Changing a nanobody against a DUF3887 domain-containing protein

The target was a DUF3887 domain-containing protein from Prevotellaceae.

Target sequence: MKKSIFLSSVFLSLLLISCGQKHDAEKLISNFLDNNLVDNDIREKTFSDIDSTFYINDSIVNAMRTNARTNRLVKKEAQYGTEKVSGKLLFMSVKYRKNDGTMQKFTFYMDPELEEIVAFKQDAI

Starting nanobody, numbered sequentially along the chain: DVQLVESGGGSVQAGGSLRLSCAASGKTFSIKAVGWFRQAPGKEREGVAAGLTSSGSTYYADSVKGRFTVSLDNAENTVYLQMNSLKPEDTALYYCAATELAVLDTRPLDIYDYWGQGTQVTVSS

Co-folded model of the target and the binder:
Amino acid sequence: MKKSIFLSSVFLSLLLISCGQKHDAEKLISNFLDNNLVDNDIREKTFSDIDSTFYINDSIVNAMRTNARTNRLVKKEAQYGTEKVSGKLLFMSVKYRKNDGTMQKFTFYMDPELEEIVAFKQDAI
Amino acid sequence: DVQLVESGGGSVQAGGSLRLSCAASGKTFSIKAVGWFRQAPGKEREGVAAGLTSSGSTYYADSVKGRFTVSLDNAENTVYLQMNSLKPEDTALYYCAATELAVLDTRPLDIYDYWGQGTQVTVSS
Repeated sequence: MKKSIFLSSVFLSLLLISCGQKHDAEKLISNFLDNNLVDNDIREKTFSDIDSTFYINDSIVNAMRTNARTNRLVKKEAQYGTEKVSGKLLFMSVKYRKNDGTMQKFTFYMDPELEEIVAFKQDAI
Repeated sequence: DVQLVESGGGSVQAGGSLRLSCAASGKTFSIKAVGWFRQAPGKEREGVAAGLTSSGSTYYADSVKGRFTVSLDNAENTVYLQMNSLKPEDTALYYCAATELAVLDTRPLDIYDYWGQGTQVTVSS
């Protein structure tokens, strides 16, 4: 059996896993935006690749959640996952254009199992 | 919508002093913390100091504590890094960076959305 056939099969399997994880993160972010964002008339979104970090702790999560509330980016009843961070978070950014023509960019932080949004921040464009 | 410009870098002999400036312009009212970072050749960028714009609370890395001082001039929208008792190990490209989060943690670089271009500090023996 040729080694090139084996390597191609492994490469294809890794691509499918990566697409599934990215798709799950995009769906999680899109649902959060639809349910919790004050201005949620969003028709076209561009997502980054998914990545991970160990440097986002409880204090930073609380700061992100507070900032989103005080700047009225989210509804009063916005629902997040746990604020207790035990290690790795996954993150992805989303960029979109609002109806008034301005751009928005957010970075979302999610648990490693991609079950809940932990926090997000507004990014510079 | 926020621009940062560093100045004050240069060459000094060990034991000397330099004062770096970080001038902010644009929508500076949204900035809640400013950090100072440095990157030496072949090393990763590291945080050295930070300050909250509202309270003036500060953080210093152990390697610079007692030698470096962060101060803010709200009237000039400028943050300073006073560097005393400089050592050859302080040689690096120094950056200021700003965040809309009220945190002093300098480890997660990705929470800092606004960065200056950097100013070189060179300390000779």

All structures and outcomes described here are a model's predictions, plausible but untested by experiment.

The first variant made two changes in the binder's CDR3 loop, Glu100Asp and Ala102Pro, and was classified as neutral for predicted affinity. Glu100 had only grazed the target's Asn67, whereas Asp100 formed a hydrogen bond to it through its own backbone. Pro102 brushed the target's Ala63, but farther along the loop, Val103 and Asp105 lost their packing against the target's Ile60. Gains and losses may have cancelled, and the starting design remained the current lead.

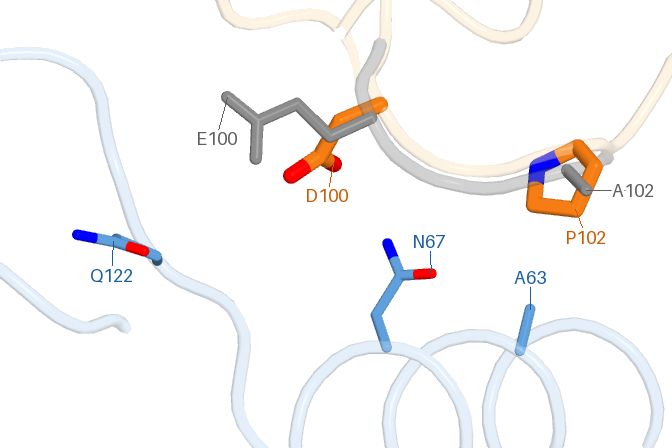
Glu100Asp and Ala102Pro near target Ala63, Asn67 and Gln122, with old side chains in gray, new ones in orange and target residues in blue. Dashes in these pictures mark polar contacts in a single prediction; the description keeps to bonds found in a majority of the models.

Next came Glu100Asp alone. Per the model, it probably boosted affinity for the target. The backbone hydrogen bond to target Asn67 appeared again, although the binder's Leu101 lost contact with that residue and its Asp110 lost a backbone bond to target Lys121. Aspartate keeps glutamate's charge on a shorter side chain, which may have let the loop settle more comfortably. The comparison also suggested that Pro102 had offset the benefit before. This variant became the current lead.

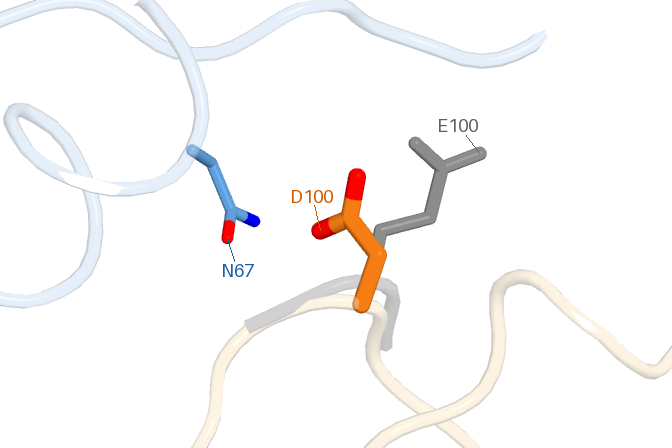
Glu100Asp beside target Asn67.

With Asp100Pro and Tyr114Ser in place, the binder appeared in the model to bind far more weakly than the current lead. Proline gave up the backbone bond to target Asn67, and the small serine did not replace tyrosine's packing on target Ala124. The salt bridge from binder Asp113 to target Lys121 disappeared too. Stiffening the loop, removing the aromatic ring, or both could have been responsible.

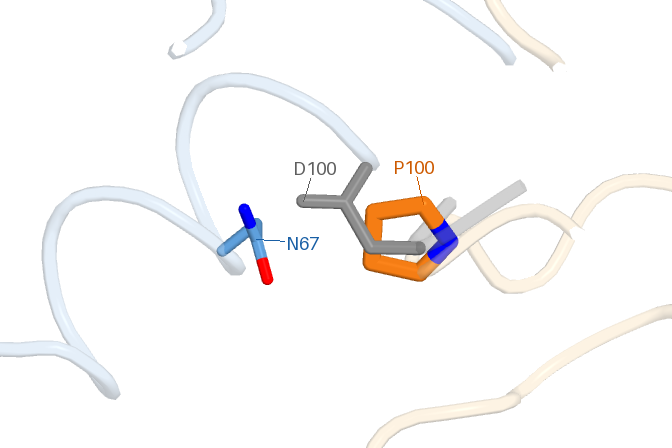
Asp100Pro beside target Asn67.

The short version for Val103His: much worse predicted binding. Valine had rested against Ile60 on a target helix, and with histidine there the model could not place the binder reliably. A larger, more polar ring plausibly fitted this hydrophobic spot poorly, though there were no dependable new contacts to confirm it.

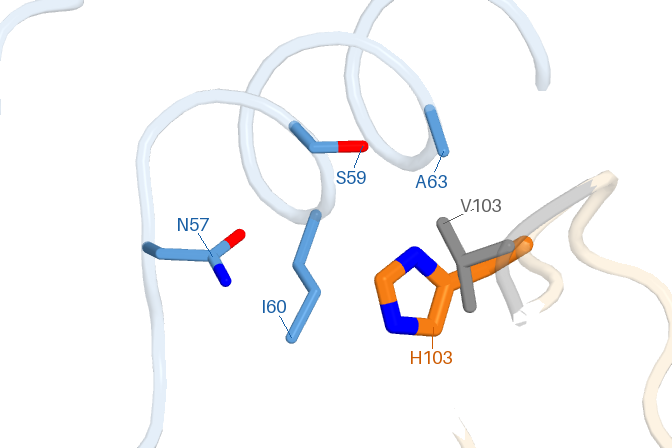
Val103His with target Asn57, Ser59, Ile60 and Ala63.

What Asp100Tyr did to predicted binding was weaken it. Tyrosine lay against the target's Asn67 and Gln122 and hydrogen-bonded to the Gln122 backbone, while the binder's Leu101 and Asp110 also gained contacts. However, target Asn67 lost its hydrogen bonds to binder Lys32 and to the backbone at position 100. Those losses, or the cost of accommodating a ring, may have outweighed the added contact.

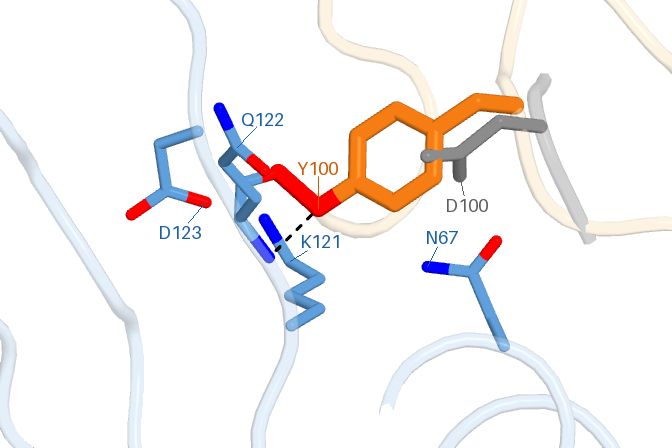
Asp100Tyr with target Asn67, Lys121, Gln122 and Asp123.

With Ala102Asp and Arg107Lys in place, the binder was predicted to outperform the current lead. The contacts did not explain why. Aspartate skimmed target Ala63 just as alanine had, and lysine kept both arginine's positive charge and its place against target Tyr55. Neither change could be credited alone, and both were carried forward in the new lead.

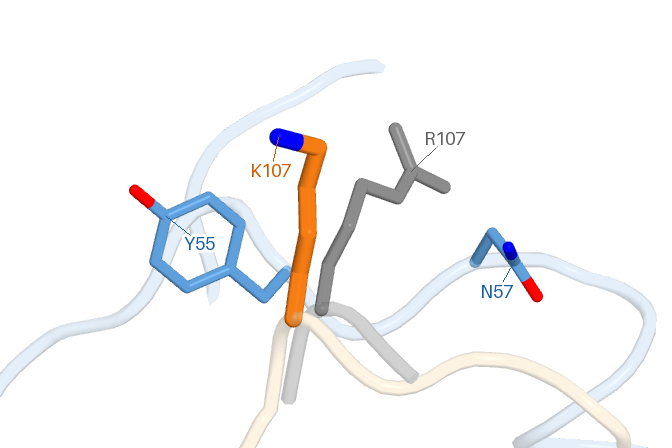
Arg107Lys with target Tyr55 and Asn57.

The variant combining Lys107Tyr and Asp113Tyr was classified by the model as strongly affinity-reducing. Tyr107 still leaned on target Tyr55. Tyr113 packed against target Gln122 and Ala124 and removed a close approach of like charges with target Asp123, but it gave up the salt bridge to target Lys121. Contacts around target Asn67 shifted as well. Losing the salt bridge was a plausible cause, although the two changes were not separated.

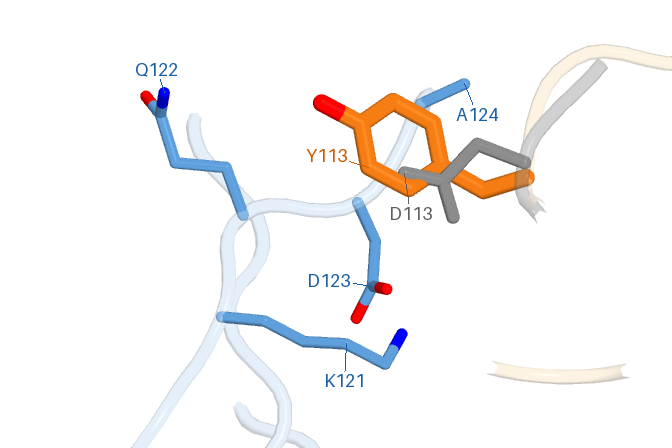
Asp113Tyr with target Lys121, Gln122, Asp123 and Ala124.

Per the model, Pro108Ala together with Asp110Glu probably raised affinity. Alanine kept proline's contact with target Tyr55. Asp110 had offered a backbone bond to target Lys121 that came and went between models, whereas the longer Glu110 hydrogen-bonded to the target's strand residues Thr53 and Tyr109 and packed against its Thr53 and Ile56. Extra reach toward those two hydroxyl groups may have helped, as may freeing the loop from proline's ring.

Elsewhere in the binder, Val103 gained contact with target Ser59 and Lys107 eased away from target Tyr55. Target Asn67 now met the binder's Leu101 and Asp100 side chain in place of Lys32 and the Asp100 backbone. Both changes were kept, and this variant became the current lead.

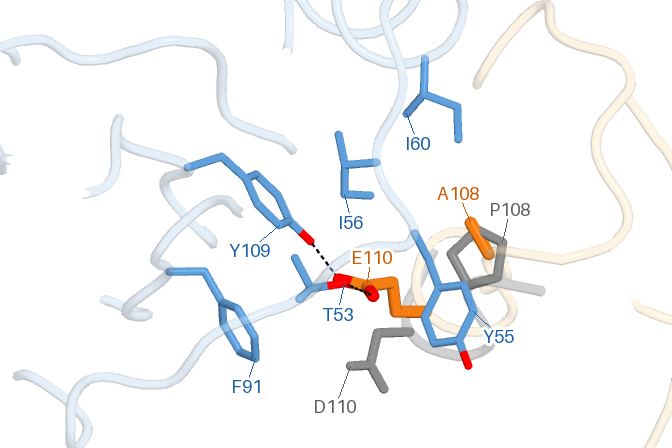
Asp110Glu and Pro108Ala with target Thr53, Tyr55, Ile56, Ile60, Phe91 and Tyr109.

With Asp102Asn in place, the binder appeared to match the current lead in predicted affinity. Both side chains made only glancing contact with target Ala63, so a negative charge here seemed unnecessary. The lead kept Asp102.

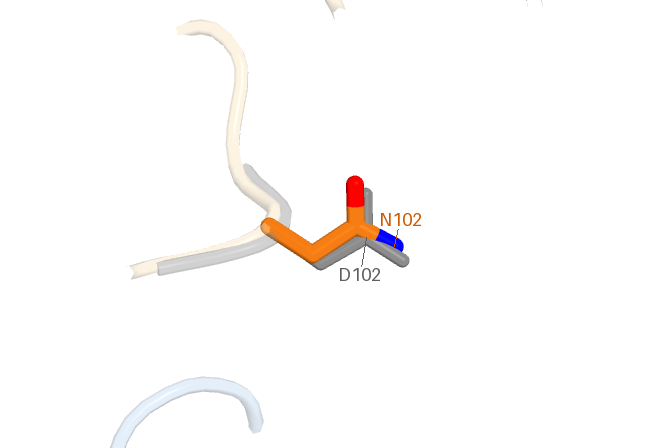
Asp102Asn, with no target residue near enough to be drawn.

The short version for Leu101Ala with Glu110Gln: binding was expected to be far worse. The model found no trustworthy arrangement for the complex. Leu101 had covered Ala63, Met64 and Asn67 on the target helix, a span that alanine's methyl group could hardly fill. Glutamine kept glutamate's length but lacked the charge that can strengthen hydrogen bonds to hydroxyls such as those of target Thr53 and Tyr109. Either loss could have mattered.

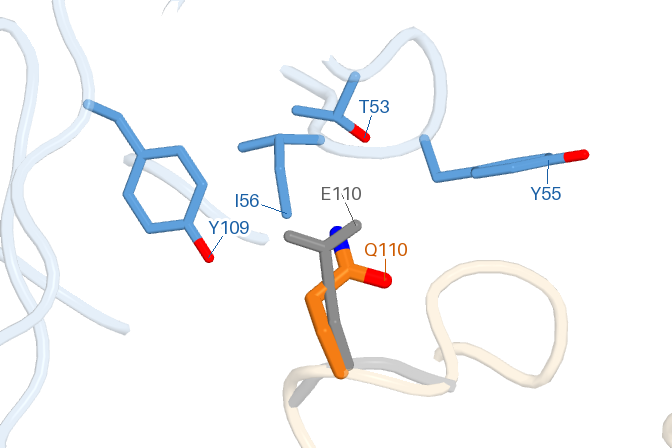
Glu110Gln, laid onto the earlier design's pose, with target Thr53, Tyr55, Ile56 and Tyr109.

What Lys107Arg did to computed binding was leave it about as it was. Arginine restored packing against target Tyr55, which lysine now only brushed, while binder Leu101 and Val103 lost contact with target Asn67 and Ala63, respectively. The lead kept lysine, though in this setting either positive side chain seemed to serve.

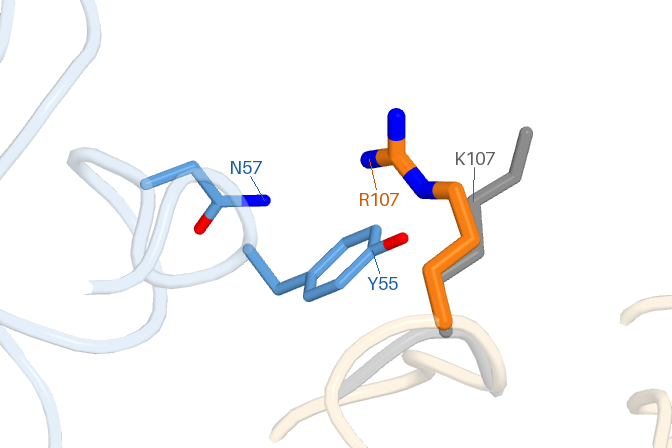
Lys107Arg with target Tyr55 and Asn57.

With Lys107Gly and Ala108Val in place, the binder was predicted to fall far short of the current lead. Glycine made no lasting contact, while valine reached target Ile60 as well as Tyr55. Around them, binder Val103 came off target Ser59, Asp105 came off target Ile60, and Glu110 lost its hydrogen bond to target Tyr109. The branched valine may have displaced its neighbors, or glycine may have made the loop too flexible.

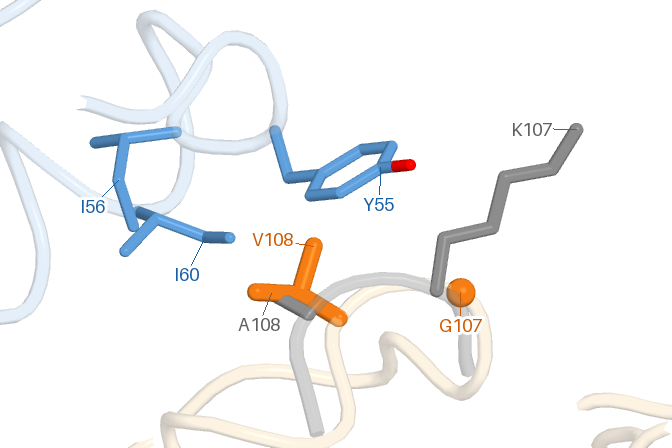
Ala108Val and Lys107Gly with target Tyr55, Ile56 and Ile60.

For Asp100Arg, the predicted classification was affinity-neutral. Arginine traded the hydrogen bond to target Asn67 for bonds to the backbone of target Gln122 and Asp123, and lay along Gln122. The long side chain apparently found partners of similar worth despite the reversed charge. Asp100 stayed in the lead.

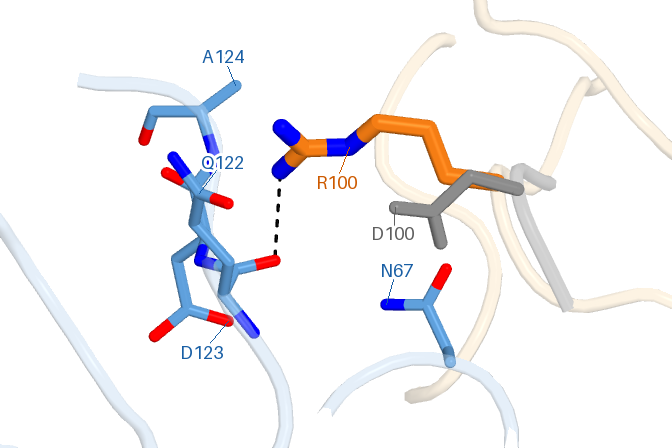
Asp100Arg with target Asn67, Gln122, Asp123 and Ala124.

Per the model, Asp100Thr with Lys107His probably did not alter affinity much. Threonine sat at the edge of target Asn67 without aspartate's hydrogen bond, and histidine touched target Tyr55 as lightly as lysine had. That hydrogen bond therefore seemed dispensable, at least in this pairing. Neither change was adopted.

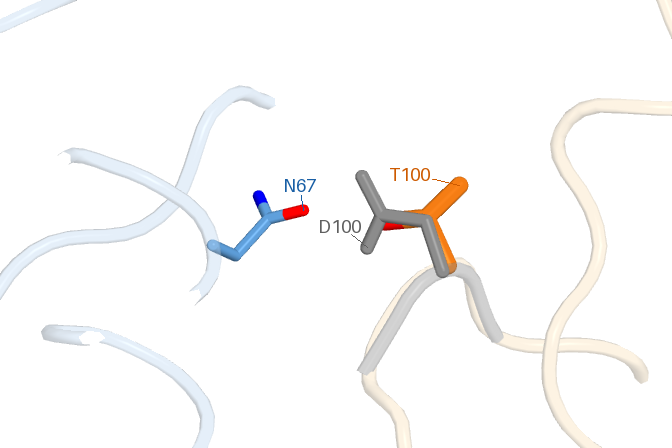
Asp100Thr beside target Asn67.

With Asp100Asn and Val103Glu in place, the modelled binder appeared to underperform the current lead. Asparagine lost the bond to target Asn67 and merely skirted it and Gln122. Glu103 stayed against target Ser59 and Ile60 and added a hydrogen bond to Ser59, but lost valine's contact with Ala63. Since other variants had shed the Asn67 bond without harm, placing a charge on the largely hydrophobic helix face was the likelier problem, though this was not tested alone.

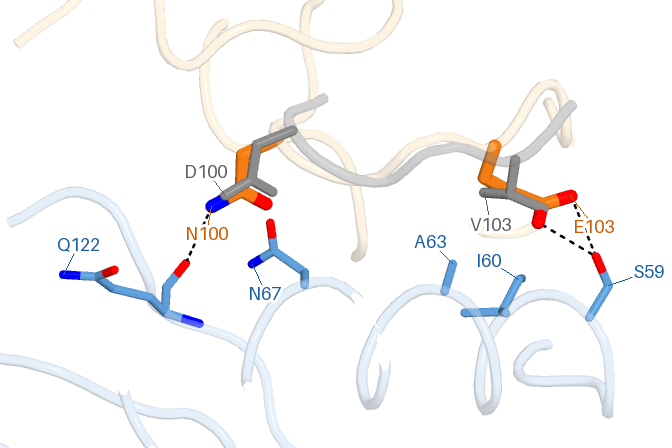
Val103Glu and Asp100Asn with target Ser59, Ile60, Ala63, Asn67 and Gln122.

The short version for Asp100Glu with Ala108Pro, both returns to starting residues: far weaker predicted binding. Glutamate lost the hydrogen bond to target Asn67. Proline added contact with target Ile60, but binder Val103 withdrew from target Ser59 and Ala63, and Glu110 lost its bond to target Thr53. As with valine, more bulk at 108 coincided with poorer contacts nearby. Glutamate had already fared worse than aspartate at 100, however, so both changes may have contributed.

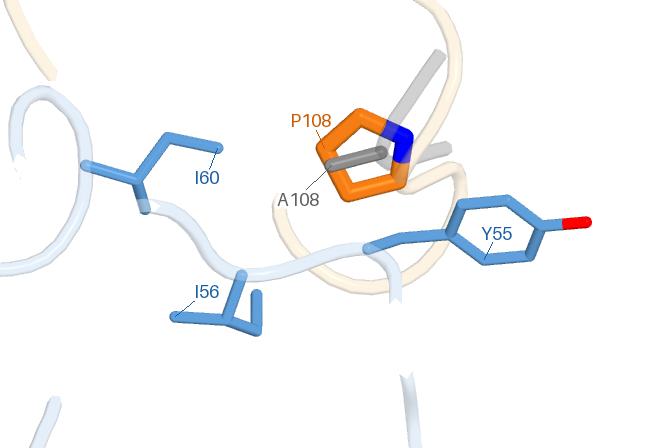
Ala108Pro with target Tyr55, Ile56 and Ile60.

What Val103Trp did to predicted binding was weaken it sharply. Valine had nestled among target Ser59, Ile60 and Ala63, whereas tryptophan left the model unsure where the binder sat. Because tryptophan is largely hydrophobic too, the result suggested that this spot also demanded a compact shape.

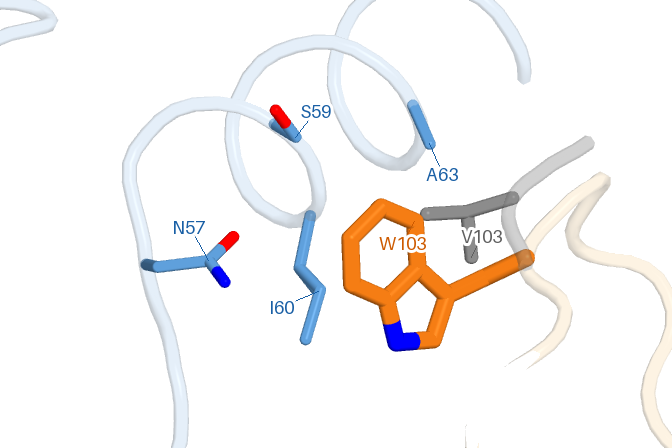
Val103Trp with target Asn57, Ser59, Ile60 and Ala63.

With Asp105Leu and Tyr114Leu in place, the binder was computed to underperform the current lead by a wide margin. Asp105 had hydrogen-bonded to target Asn57 and rested on Ile60, and Tyr114 had covered target Ala124. Neither leucine held a consistent contact. Binder Phe29 picked up Ala124, but Leu101 and Val103 lost part of their hold on the target helix. Leucine could supply neither a polar group nor a flat ring, and either absence may have been costly.

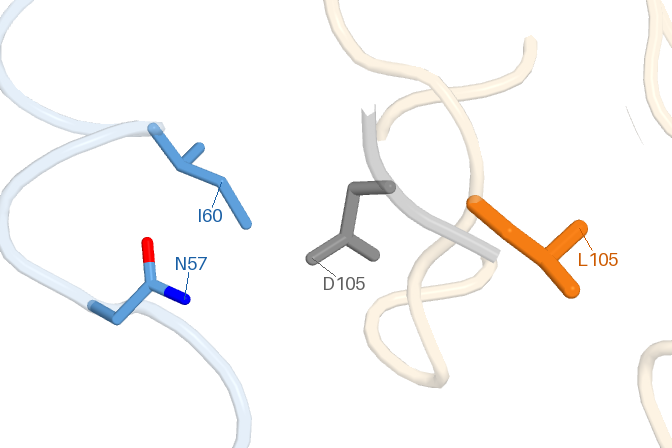
Asp105Leu with target Asn57 and Ile60.

The best design overall was therefore the lead carrying Glu100Asp, Ala102Asp, Arg107Lys, Pro108Ala and Asp110Glu. It was predicted to bind far better than the starting nanobody, and its interface was modelled with confidence.

Final sequence: DVQLVESGGGSVQAGGSLRLSCAASGKTFSIKAVGWFRQAPGKEREGVAAGLTSSGSTYYADSVKGRFTVSLDNAENTVYLQMNSLKPEDTALYYCAATDLDVLDTKALEIYDYWGQGTQVTVSS

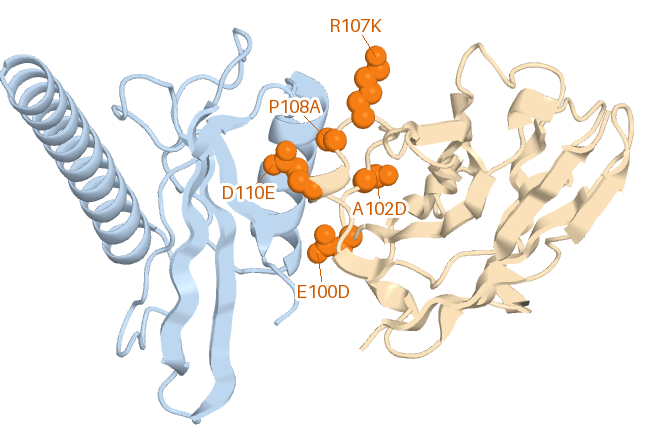
The whole final complex, with the target in pale blue, the binder in pale orange and the side chains that differ from the start as orange spheres.

The predictions favored a CDR3 with well-fitted aliphatic side chains against the target helix: Leu101 across Ala63, Met64 and Asn67, a compact Val103 among Ser59, Ile60 and Ala63, and Ile111 on Ile60. Around these they favored acidic residues with specific partners, namely Asp105 for target Asn57, Glu110 for target Thr53 and Tyr109, and Asp113 for target Lys121. A small Ala108 against target Tyr55 and an aromatic Tyr114 against target Ala124 completed the interface. Apart from Val103, these preferences rested on paired changes or on contacts alone.

There was more freedom at binder position 102, which accepted aspartate or asparagine, and at 107, which accepted lysine, arginine or histidine. At 100, the predictions preferred aspartate to glutamate or tyrosine, with arginine and threonine as workable alternatives. They argued against large rings at 103 and, less certainly, against a charge there, extra bulk at 108, trimming Leu101 or Tyr114, and removing the acids at 105, 110 and 113. Above all, they favored keeping the whole loop seated, since a new contact at one position often came with losses at others.